The target is a fungal lipase-type domain-containing protein from Paramecium.

Target sequence: MKYLLVLIAIVSAFDYDPALANQLTAFSFAAYCNPENILSWDVGTISQQYPHLSKIQIFENIELETRGYIAYNSASQAITVVFRGSNNMKNFIADIDYKKIEFNTICKCQVHEGFFAAYTSLKVQLDVLLGEYRMKYPYAKYHVTGHSLGGAMATLFASELSMVGIKVTLVTVGSPRVGDSDFYDWFSTLKVTHSRLTNKKDIAPHLPPVKYEFEHVNTEIWYKDGVNYVICQEVKGEDQKCSASVLNPNLTDHLTYLGWSNNSCDAQTTE

Starting minibinder: MKEYKFDGYKVDEETYKKLLDLKEKGYLENSIAMPMPPDDDDDDDTEYVMIVDKEDPSQILLVFKVL

The two are predicted to dock like this:
């Protein structure tokens, strides 16, 4: 008597969590709000919809105009780290260069020199704060997010958390390409669950170009119409059925993701 | 006051040096400059130019600000 053994090829599909992505997208735009309002968690519709952030501290570098915040989310039991993007998006887009620098000796990879400089301007202060939160919340999950430049810095930070054995949920919002193909390969080995959100014809994910040996890390979630999403193929970062195929990209589609923008900060709740 | 131009566009010195370096390295071969589509921000009339690959216009090589 023969039993037919059916070999079930378990294809590990990317398990996208759109509710968490919406929440972290909102938090990524809260980073543009007035620091006093971030500290008191009074950031318009963002804090009205997601009220459970507390123990908020800001980290910043005044000379480079870089900033982020760290908080505890009691609803998710997560240490939440958020990197702010540029305070002038047109200048940020125009200032994106092609120069790379070695990220670390383990990956033997290169990352964008400017994004690395922005991240390292915050790293010492953030490492001290992170130590305090890890002591206070030893069983917490880790959520990391950022919009635009903040997405690039969040990617670098999440990769370093994974190097010390921390599992990270990363949501990036309109992130440019961060590093080379060696960075892609190394990042793929990390304990980072990454949703890389792209929207419509947003120009930021197109820069720096692949021609200059930059490559997106997985996994792209493309909000082609701004509301509905496509989970993109993990094809070494660049699925031609997703935002990489967009012609005539623009800046307008960079400024609002999932209904969130810097205008969400206002106490008057304008959108 | 020193004026910098690249392919007929007025640019600042930092942009000029970046564009010239790319051109000298051959990275701008088979490329074309086109205006970046305007956004709806009424507060900012700043003009931007995209340099794209002629054979694959989805490949944005550089964006620069016009003075």
């Amino acid at each position: 008597m023969k039993y037919l053994l059916v070999l079930i090829a378990i294809v590990s599909a990317f398990d996208y969590d759109p509710a968490l992505a919406n929440q972290l997208t909102a938090f990524s735009f809260a980073a543009y709000c007035n620091p006093e309002n971030i500290l008191s968690w009074d950031v318009g519709t963002i804090s009205q919809q997601y009220p459970h952030l507390s123990k908020i501290q800001i980290f910043e570098n005044i000379e480079l105009e870089t900033r982020g915040y760290i908080a505890y989310n009691s609803a998710s039991q997560a240490i939440t780290v958020v990197f702010r993007g540029s305070n002038n998006m047109k200048n940020f887009i125009a200032d994106i260069d092609y120069k790379k620098i070695e990220f670390n000796t383990i990956c033997k990879c290169q990352v964008h020199e400017g994004f690395f400089a922005a991240y390292t301007s915050l790293k010492v202060q953030l490492d001290v704060l992170l130590g305090e939160y890890r002591m206070k919340y030893p069983y917490a999950k880790y959520h990391v997010t950022g919009h635009s430049l903040g997405g690039a810095m969040a990617t670098l930070f999440a990769s370093e958390l994974s190097m010390v054995g921390i599992k990270v949920t990363l949501v990036t919002v309109g992130s440019p390409r961060v590093g080379d193909s060696d960075f892609y390969d190394w990042f793929s080995t990390l304990k980072v669950t990454h949703s890389r959100l792209t929207n419509k014809k947003d120009i930021a994910p197109h820069l720096p170009p692949v021609k200059y040996e930059f490559e997106h890390v997985n996994t792209e979630i493309w909000y082609k119409d701004g509301v509905n999403y496509v989970i993109c193929q993990e094809v070494k970062g660049e699925d031609q059925k997703c935002s990489a195929s967009v012609l005539n990209p623009n800046l307008t589609d960079h400024l609002t993701y999932l209904g969130w923008s810097n205008n969400s900060c206002d106490a008057q709740t304008t959108e | 006051m020193k004026e910098y131009k690249f392919d007929g566009y007025k640019v600042d010195e930092e942009t000029y040096k970046k564009l010239l370096d790319l051109k000298e390295k051959g990275y701008l071969e088979n490329s074309i400059a086109m205006p970046m589509p305007p956004d709806d921000d009424d507060d900012d009339d700043t003009e931007y130019v995209m340099i794209v690959d002629k054979e694959d216009p989805s490949q944005i090589l550089l964006v620069f600000k016009v003075l």

All structures and binding outcomes described here are computed predictions rather than measurements.

What does L22→A + L61→K do to the starting binder? The mutant is predicted to bind far worse. Binder L22, in helix 1, rests against target Y98 and Y212, while L61, in strand 3, lies on target P209 and K211. The mutant cannot be placed reliably, so its contacts are unknown. Lost hydrophobic surface or a positive charge beside K211 could be responsible.

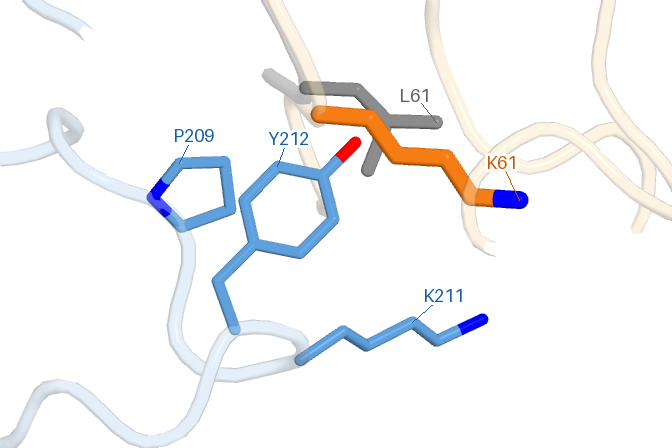
L61→K near target P209, K211 and Y212, with the old side chain gray, the new one orange and the target's residues blue. In every panel, a dashed line is a polar contact in that particular model; some don't hold up in repeat predictions, and the text doesn't count them.

How does I60→E + L61→A fare? Computed binding goes down sharply, with no dependable bound arrangement. The binder's loop residue I60 normally touches target H206, L207 and P249. Glutamate would bring charge to this largely nonpolar patch, and alanine would shorten the neighboring contact, but their effects cannot be separated.

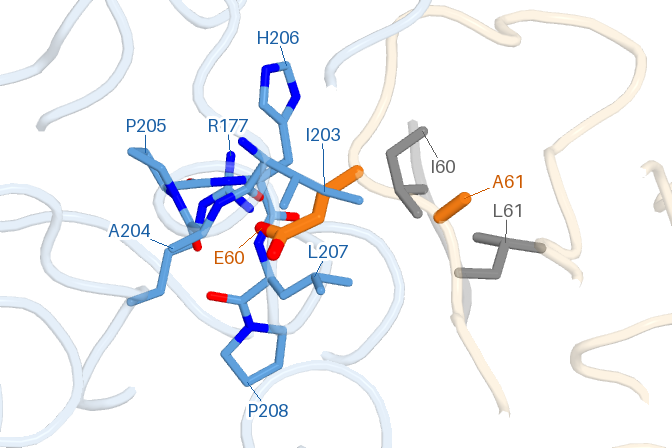
I60→E + L61→A, laid onto the earlier pose, near target I203, H206 and L207.

What about I60→V? Predicted binding is stronger. Valine keeps the contacts with target H206, L207 and P249, while binder M36 gains target N250 and L251, and binder Y48 also reaches L251. Losing one carbon while staying branched and nonpolar may let the binder settle closer. This mutant becomes the current lead.

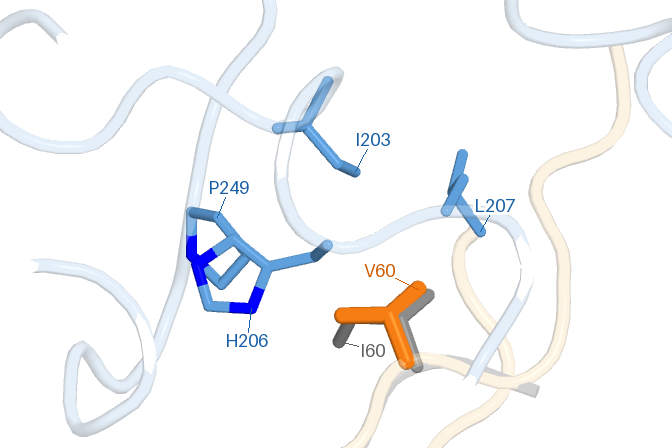
I60→V among target I203, H206, L207 and P249.

What happens when the current lead takes D44→Y + K65→D? The pair is predicted to destabilize the complex greatly. In a binder loop, tyrosine 44 trades a salt bridge with target K90 for contact with L251 and L255, and binder D39 loses its bridge to K90 too. In strand 3, aspartate 65 gives up the lysine's hydrogen bond to target N91. The new contacts apparently cannot offset these polar losses.

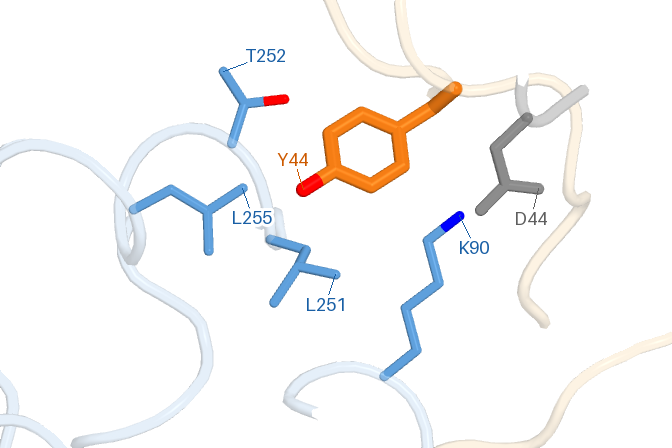
D44→Y near target K90, L251 and L255, with the old binder laid onto the new pose.

How does Y48→E affect strand 2? It is predicted to be deleterious. The binder's tyrosine touches target K90, A94 and L251, whereas glutamate keeps only K90 and forms no salt bridge with it. A carboxylate may be costly to shield from water at this partly nonpolar spot.

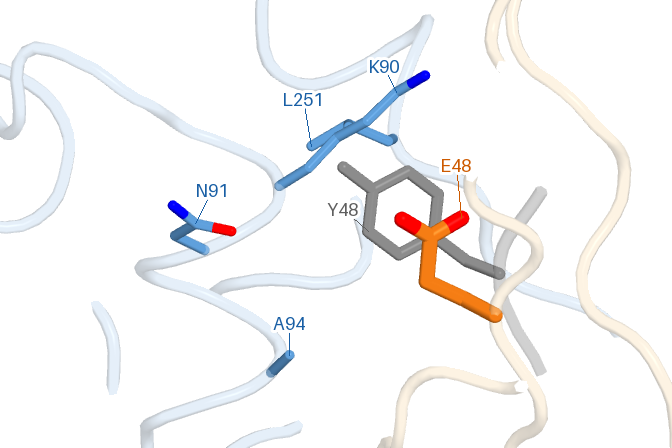
Y48→E beside target K90, N91, A94 and L251.

What follows from D44→Y + V60→T? Predicted binding is much weaker. Tyrosine 44 finds no lasting partner, and the salt bridges from binder D44 and D39 to target K90 both disappear. Threonine 60 resembles valine in shape but carries a hydroxyl, and it retains target L207 while losing H206 and P249. Either replacement could account for the drop.

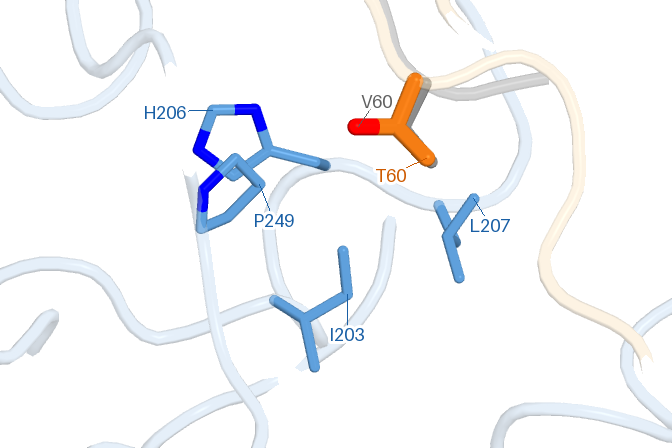
V60→T near target I203, H206, L207 and P249.

What is the effect of L61→W? The mutant is predicted to bind worse than the current lead. Binder L61 touches target P209, K211 and Y212, but tryptophan keeps only the first two. The salt bridge between binder D53 and target K211 also breaks, suggesting that the large ring disturbs a site that leucine fits well.

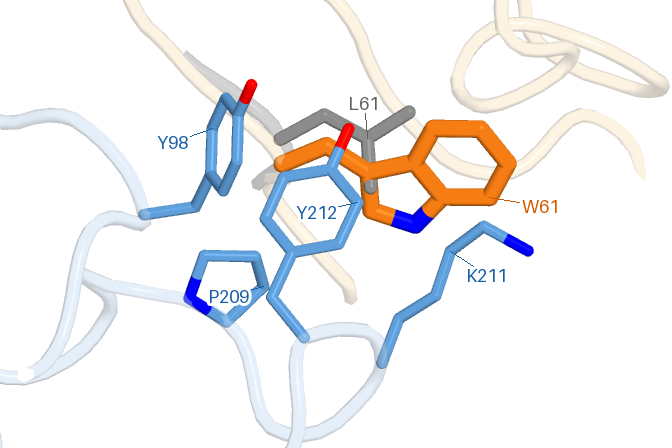
L61→W beside target Y98, P209, K211 and Y212.

And D39→E? Computed binding goes down. The longer acid in this binder loop keeps the salt bridge to target K90 and adds nonpolar contact with K90 and L251. However, binder M36 loses target I203 and N250, and binder L22 shifts from target Y98 to Y212. The extra carbon may nudge the binder out of position, though the local contacts do not explain the result.

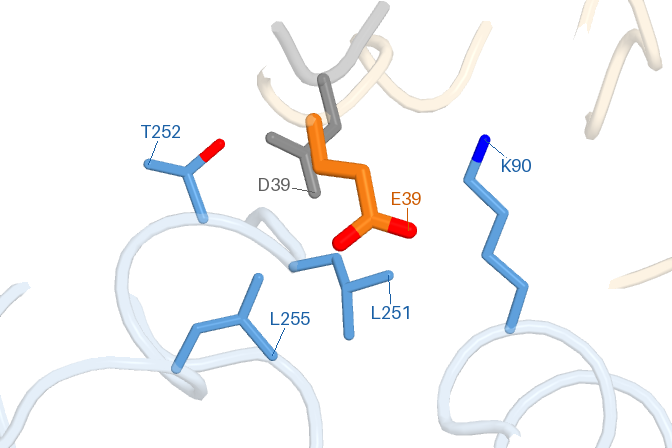
D39→E near target K90, L251, T252 and L255.

Where does M50→K + Q59→F lead? Predicted binding is weaker. Binder M50, in strand 2, lies against target N248 and P249, which lysine only grazes. Binder Q59, in a loop, hydrogen-bonds to the backbone of target K211, whereas phenylalanine cannot make that bond and finds no consistent contact. The share of each replacement is unknown.

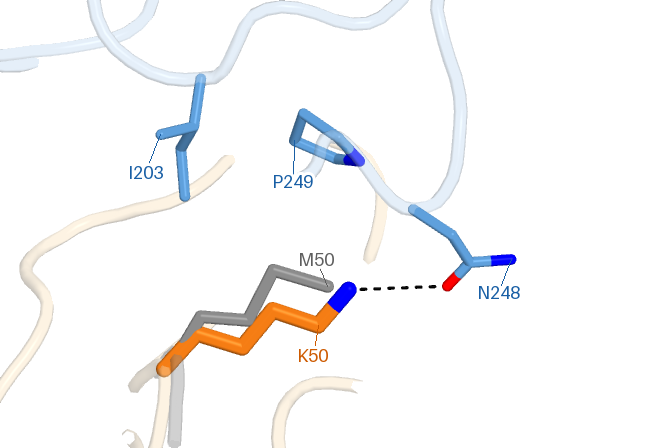
M50→K near target I203, N248 and P249.

What does D41→P do? It is predicted to destabilize the complex. The binder's aspartate only brushes target K90, and proline has no stable partner, so little changes directly. Nearby, binder M36 loses target N250 and L251, perhaps because proline's constrained backbone reshapes the loop they share.

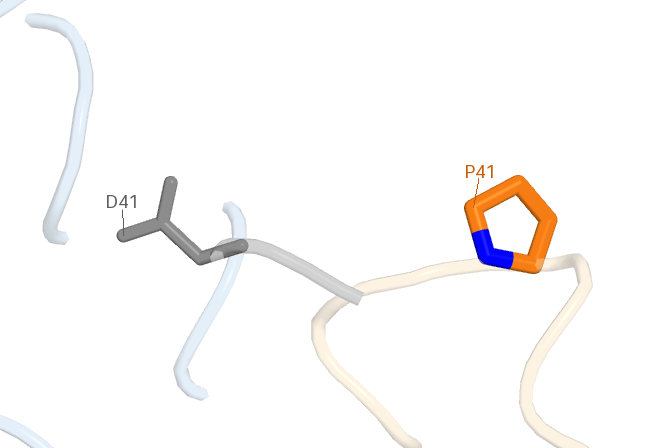
D41→P, with the old binder laid onto the new pose and no target residue close enough to draw.

How does strand 3 respond to L61→V + V63→F? The mutant is predicted to bind far worse. Valine 61 keeps target Y212 but loses P209 and K211. Phenylalanine 63 adds target L207 and L251 to the existing contacts with I93, A94 and I203, yet binder V60 loses target P249 and binder Y48 loses A94. The ring may wedge its neighbors away, or the shorter side chain at 61 may be the main cost.

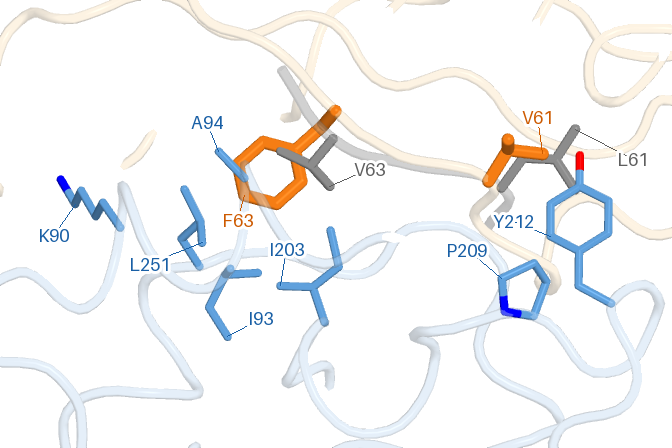
L61→V + V63→F near target I93, A94, I203, P209, Y212 and L251.

What comes of Y48→L + M50→Q? The pair is predicted to be beneficial. Leucine 48 keeps target K90 but gives up A94 and L251, and glutamine 50 only skims N248 and P249. Binder D44 exchanges its salt bridge for a backbone hydrogen bond and close contact with K90, and binder T46 adds another backbone bond there. This rearrangement may explain the gain, though neither replacement is tested alone. Since Y48→E sheds the same two contacts, its problem is more plausibly its charge. This mutant is now the current lead.

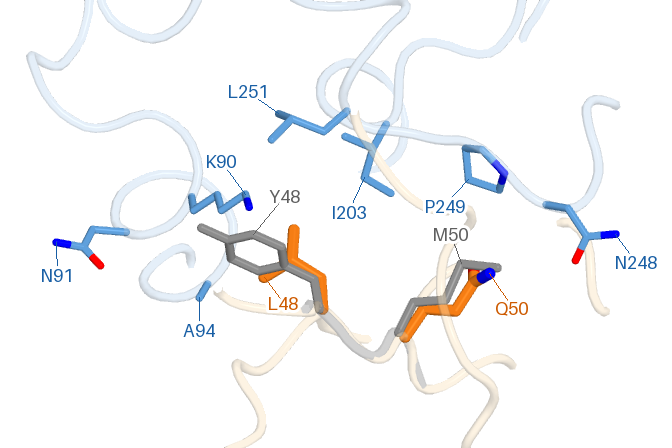
Y48→L + M50→Q near target K90, A94, N248, P249 and L251.

What happens with Y27→S + L61→N? Computed binding falls steeply, and the mutant has no trustworthy placement. In the current lead, the binder's loop residue Y27 lies against target Y98 and Y212, while L61 covers P209 and K211. Each also makes a backbone hydrogen bond, to Y212 and Y98 respectively. Two small polar side chains probably leave this patch poorly covered.

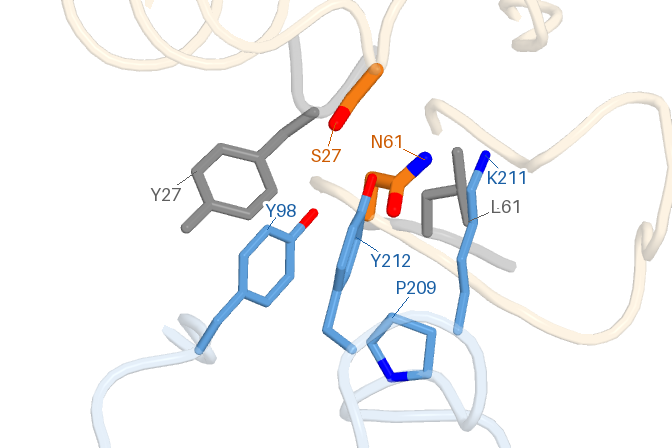
Y27→S + L61→N, laid onto the earlier pose, near target Y98, P209, K211 and Y212.

How about L22→F + D44→L? The pair is predicted to be roughly neutral. Phenylalanine 22 extends the helix's contact from target Y98 to D97 and Y212. Leucine 44 still touches target K90 but loses the backbone hydrogen bond. A gain and a loss may cancel, or both may matter little. The current lead stays.

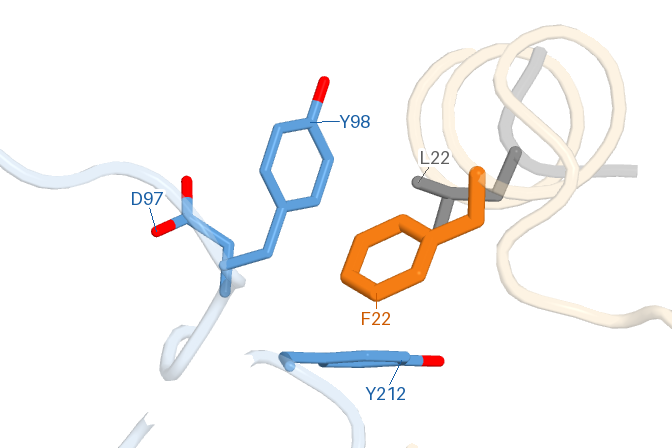
L22→F beside target D97, Y98 and Y212.

What does S58→V change? Predicted binding is about the same. This binder loop position keeps its backbone hydrogen bond to target H206 and its contact with S245, and valine adds L247. The main-chain bond may matter more here than the side chain. The replacement is not carried forward.

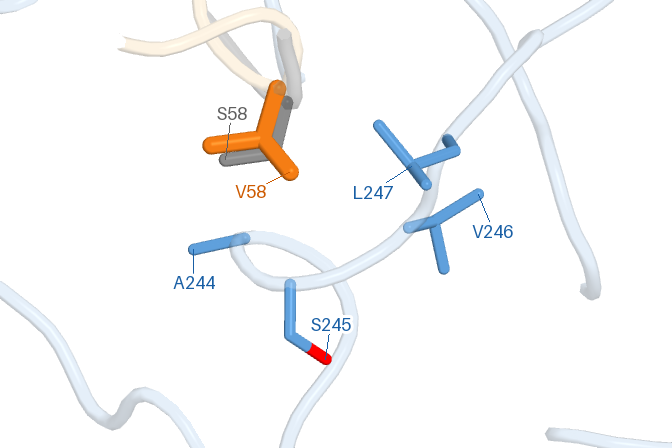
S58→V near target A244, S245, V246 and L247.

What is the result of D53→K + V63→E? Predicted binding is far weaker, and no reliable complex emerges. Binder D53, in strand 2, forms a salt bridge with target K211, which a lysine would be expected to repel. Binder V63 sits against target I93 and I203, unfavorable surroundings for a charge. Either replacement might be enough.

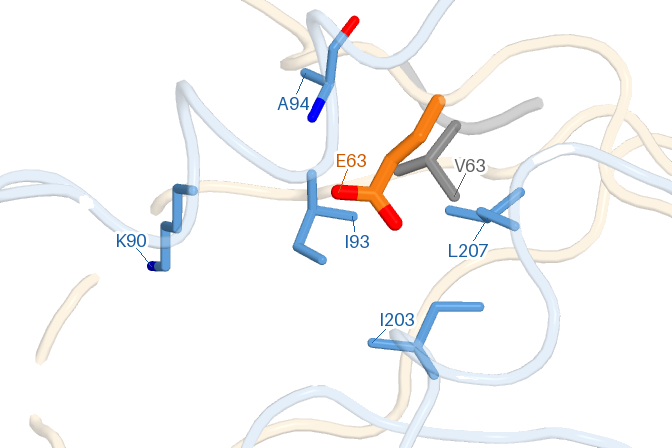
V63→E, laid onto the earlier pose, near target I93, A94, I203 and L207.

How does M34→Q + D41→Y turn out? The mutant is predicted to bind better and becomes the current lead. In binder strand 1, glutamine 34 hydrogen-bonds to target N248, which methionine hardly reaches. Tyrosine 41 turns a glancing contact with target K90 into a broad one with N88, M89, K90, L251 and L255, plus a hydrogen bond to the M89 backbone. Binder Q50 also gains a bond to the backbone of target P249. The ring seems well suited to this mixed surface, but the credit belongs to the pair.

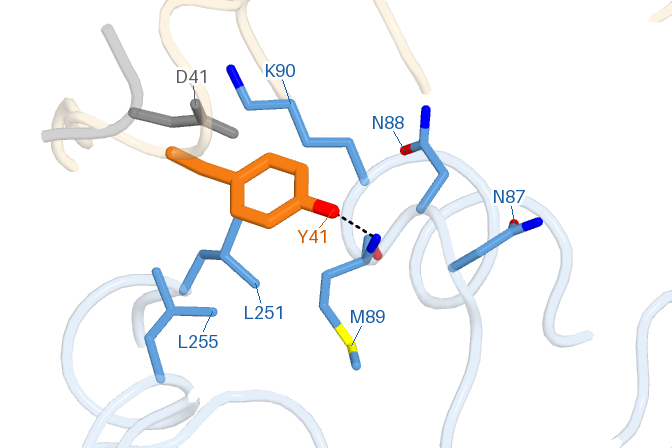
D41→Y among target N88, M89, K90, L251 and L255.

The best design overall carries M34→Q + D41→Y + Y48→L + M50→Q + I60→V. It is predicted to bind far better than the starting binder, with a confidently modelled interface.

Final sequence: MKEYKFDGYKVDEETYKKLLDLKEKGYLENSIAQPMPPDDYDDDDTELVQIVDKEDPSQVLLVFKVL

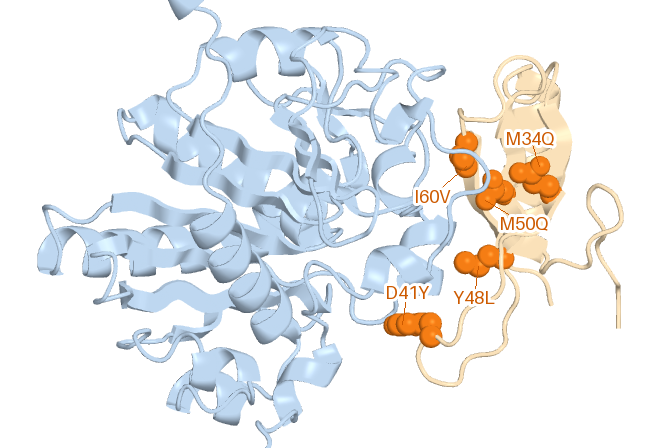
The final complex, with the target pale blue, the binder pale orange and side chains that differ from the start as orange spheres.

The predictions favor a core of modest nonpolar binder side chains: V60 against target I203, H206, L207 and P249, L61 against P209, K211 and Y212, and V63 against I93 and I203. Binder L22 and Y27 extend this over target Y98 and Y212. Around target K90, they favor aspartate at binder position 39, an uncharged residue such as leucine at 48, and backbone hydrogen bonds from 44 and 46. The best design also spreads a tyrosine at 41 toward target L251 and L255, places glutamines at 34 and 50 by N248 and P249, and keeps binder D53 paired with target K211 and K65 with N91.

The predictions disfavor tryptophan at binder position 61, glutamate at 39 or 48, and proline at 41. With less certainty, because these come only in pairs, they also disfavor shrinking or charging 61, polar residues at 60, bulk or charge at 63, tyrosine at 44, and reversed charges at 53 or 65.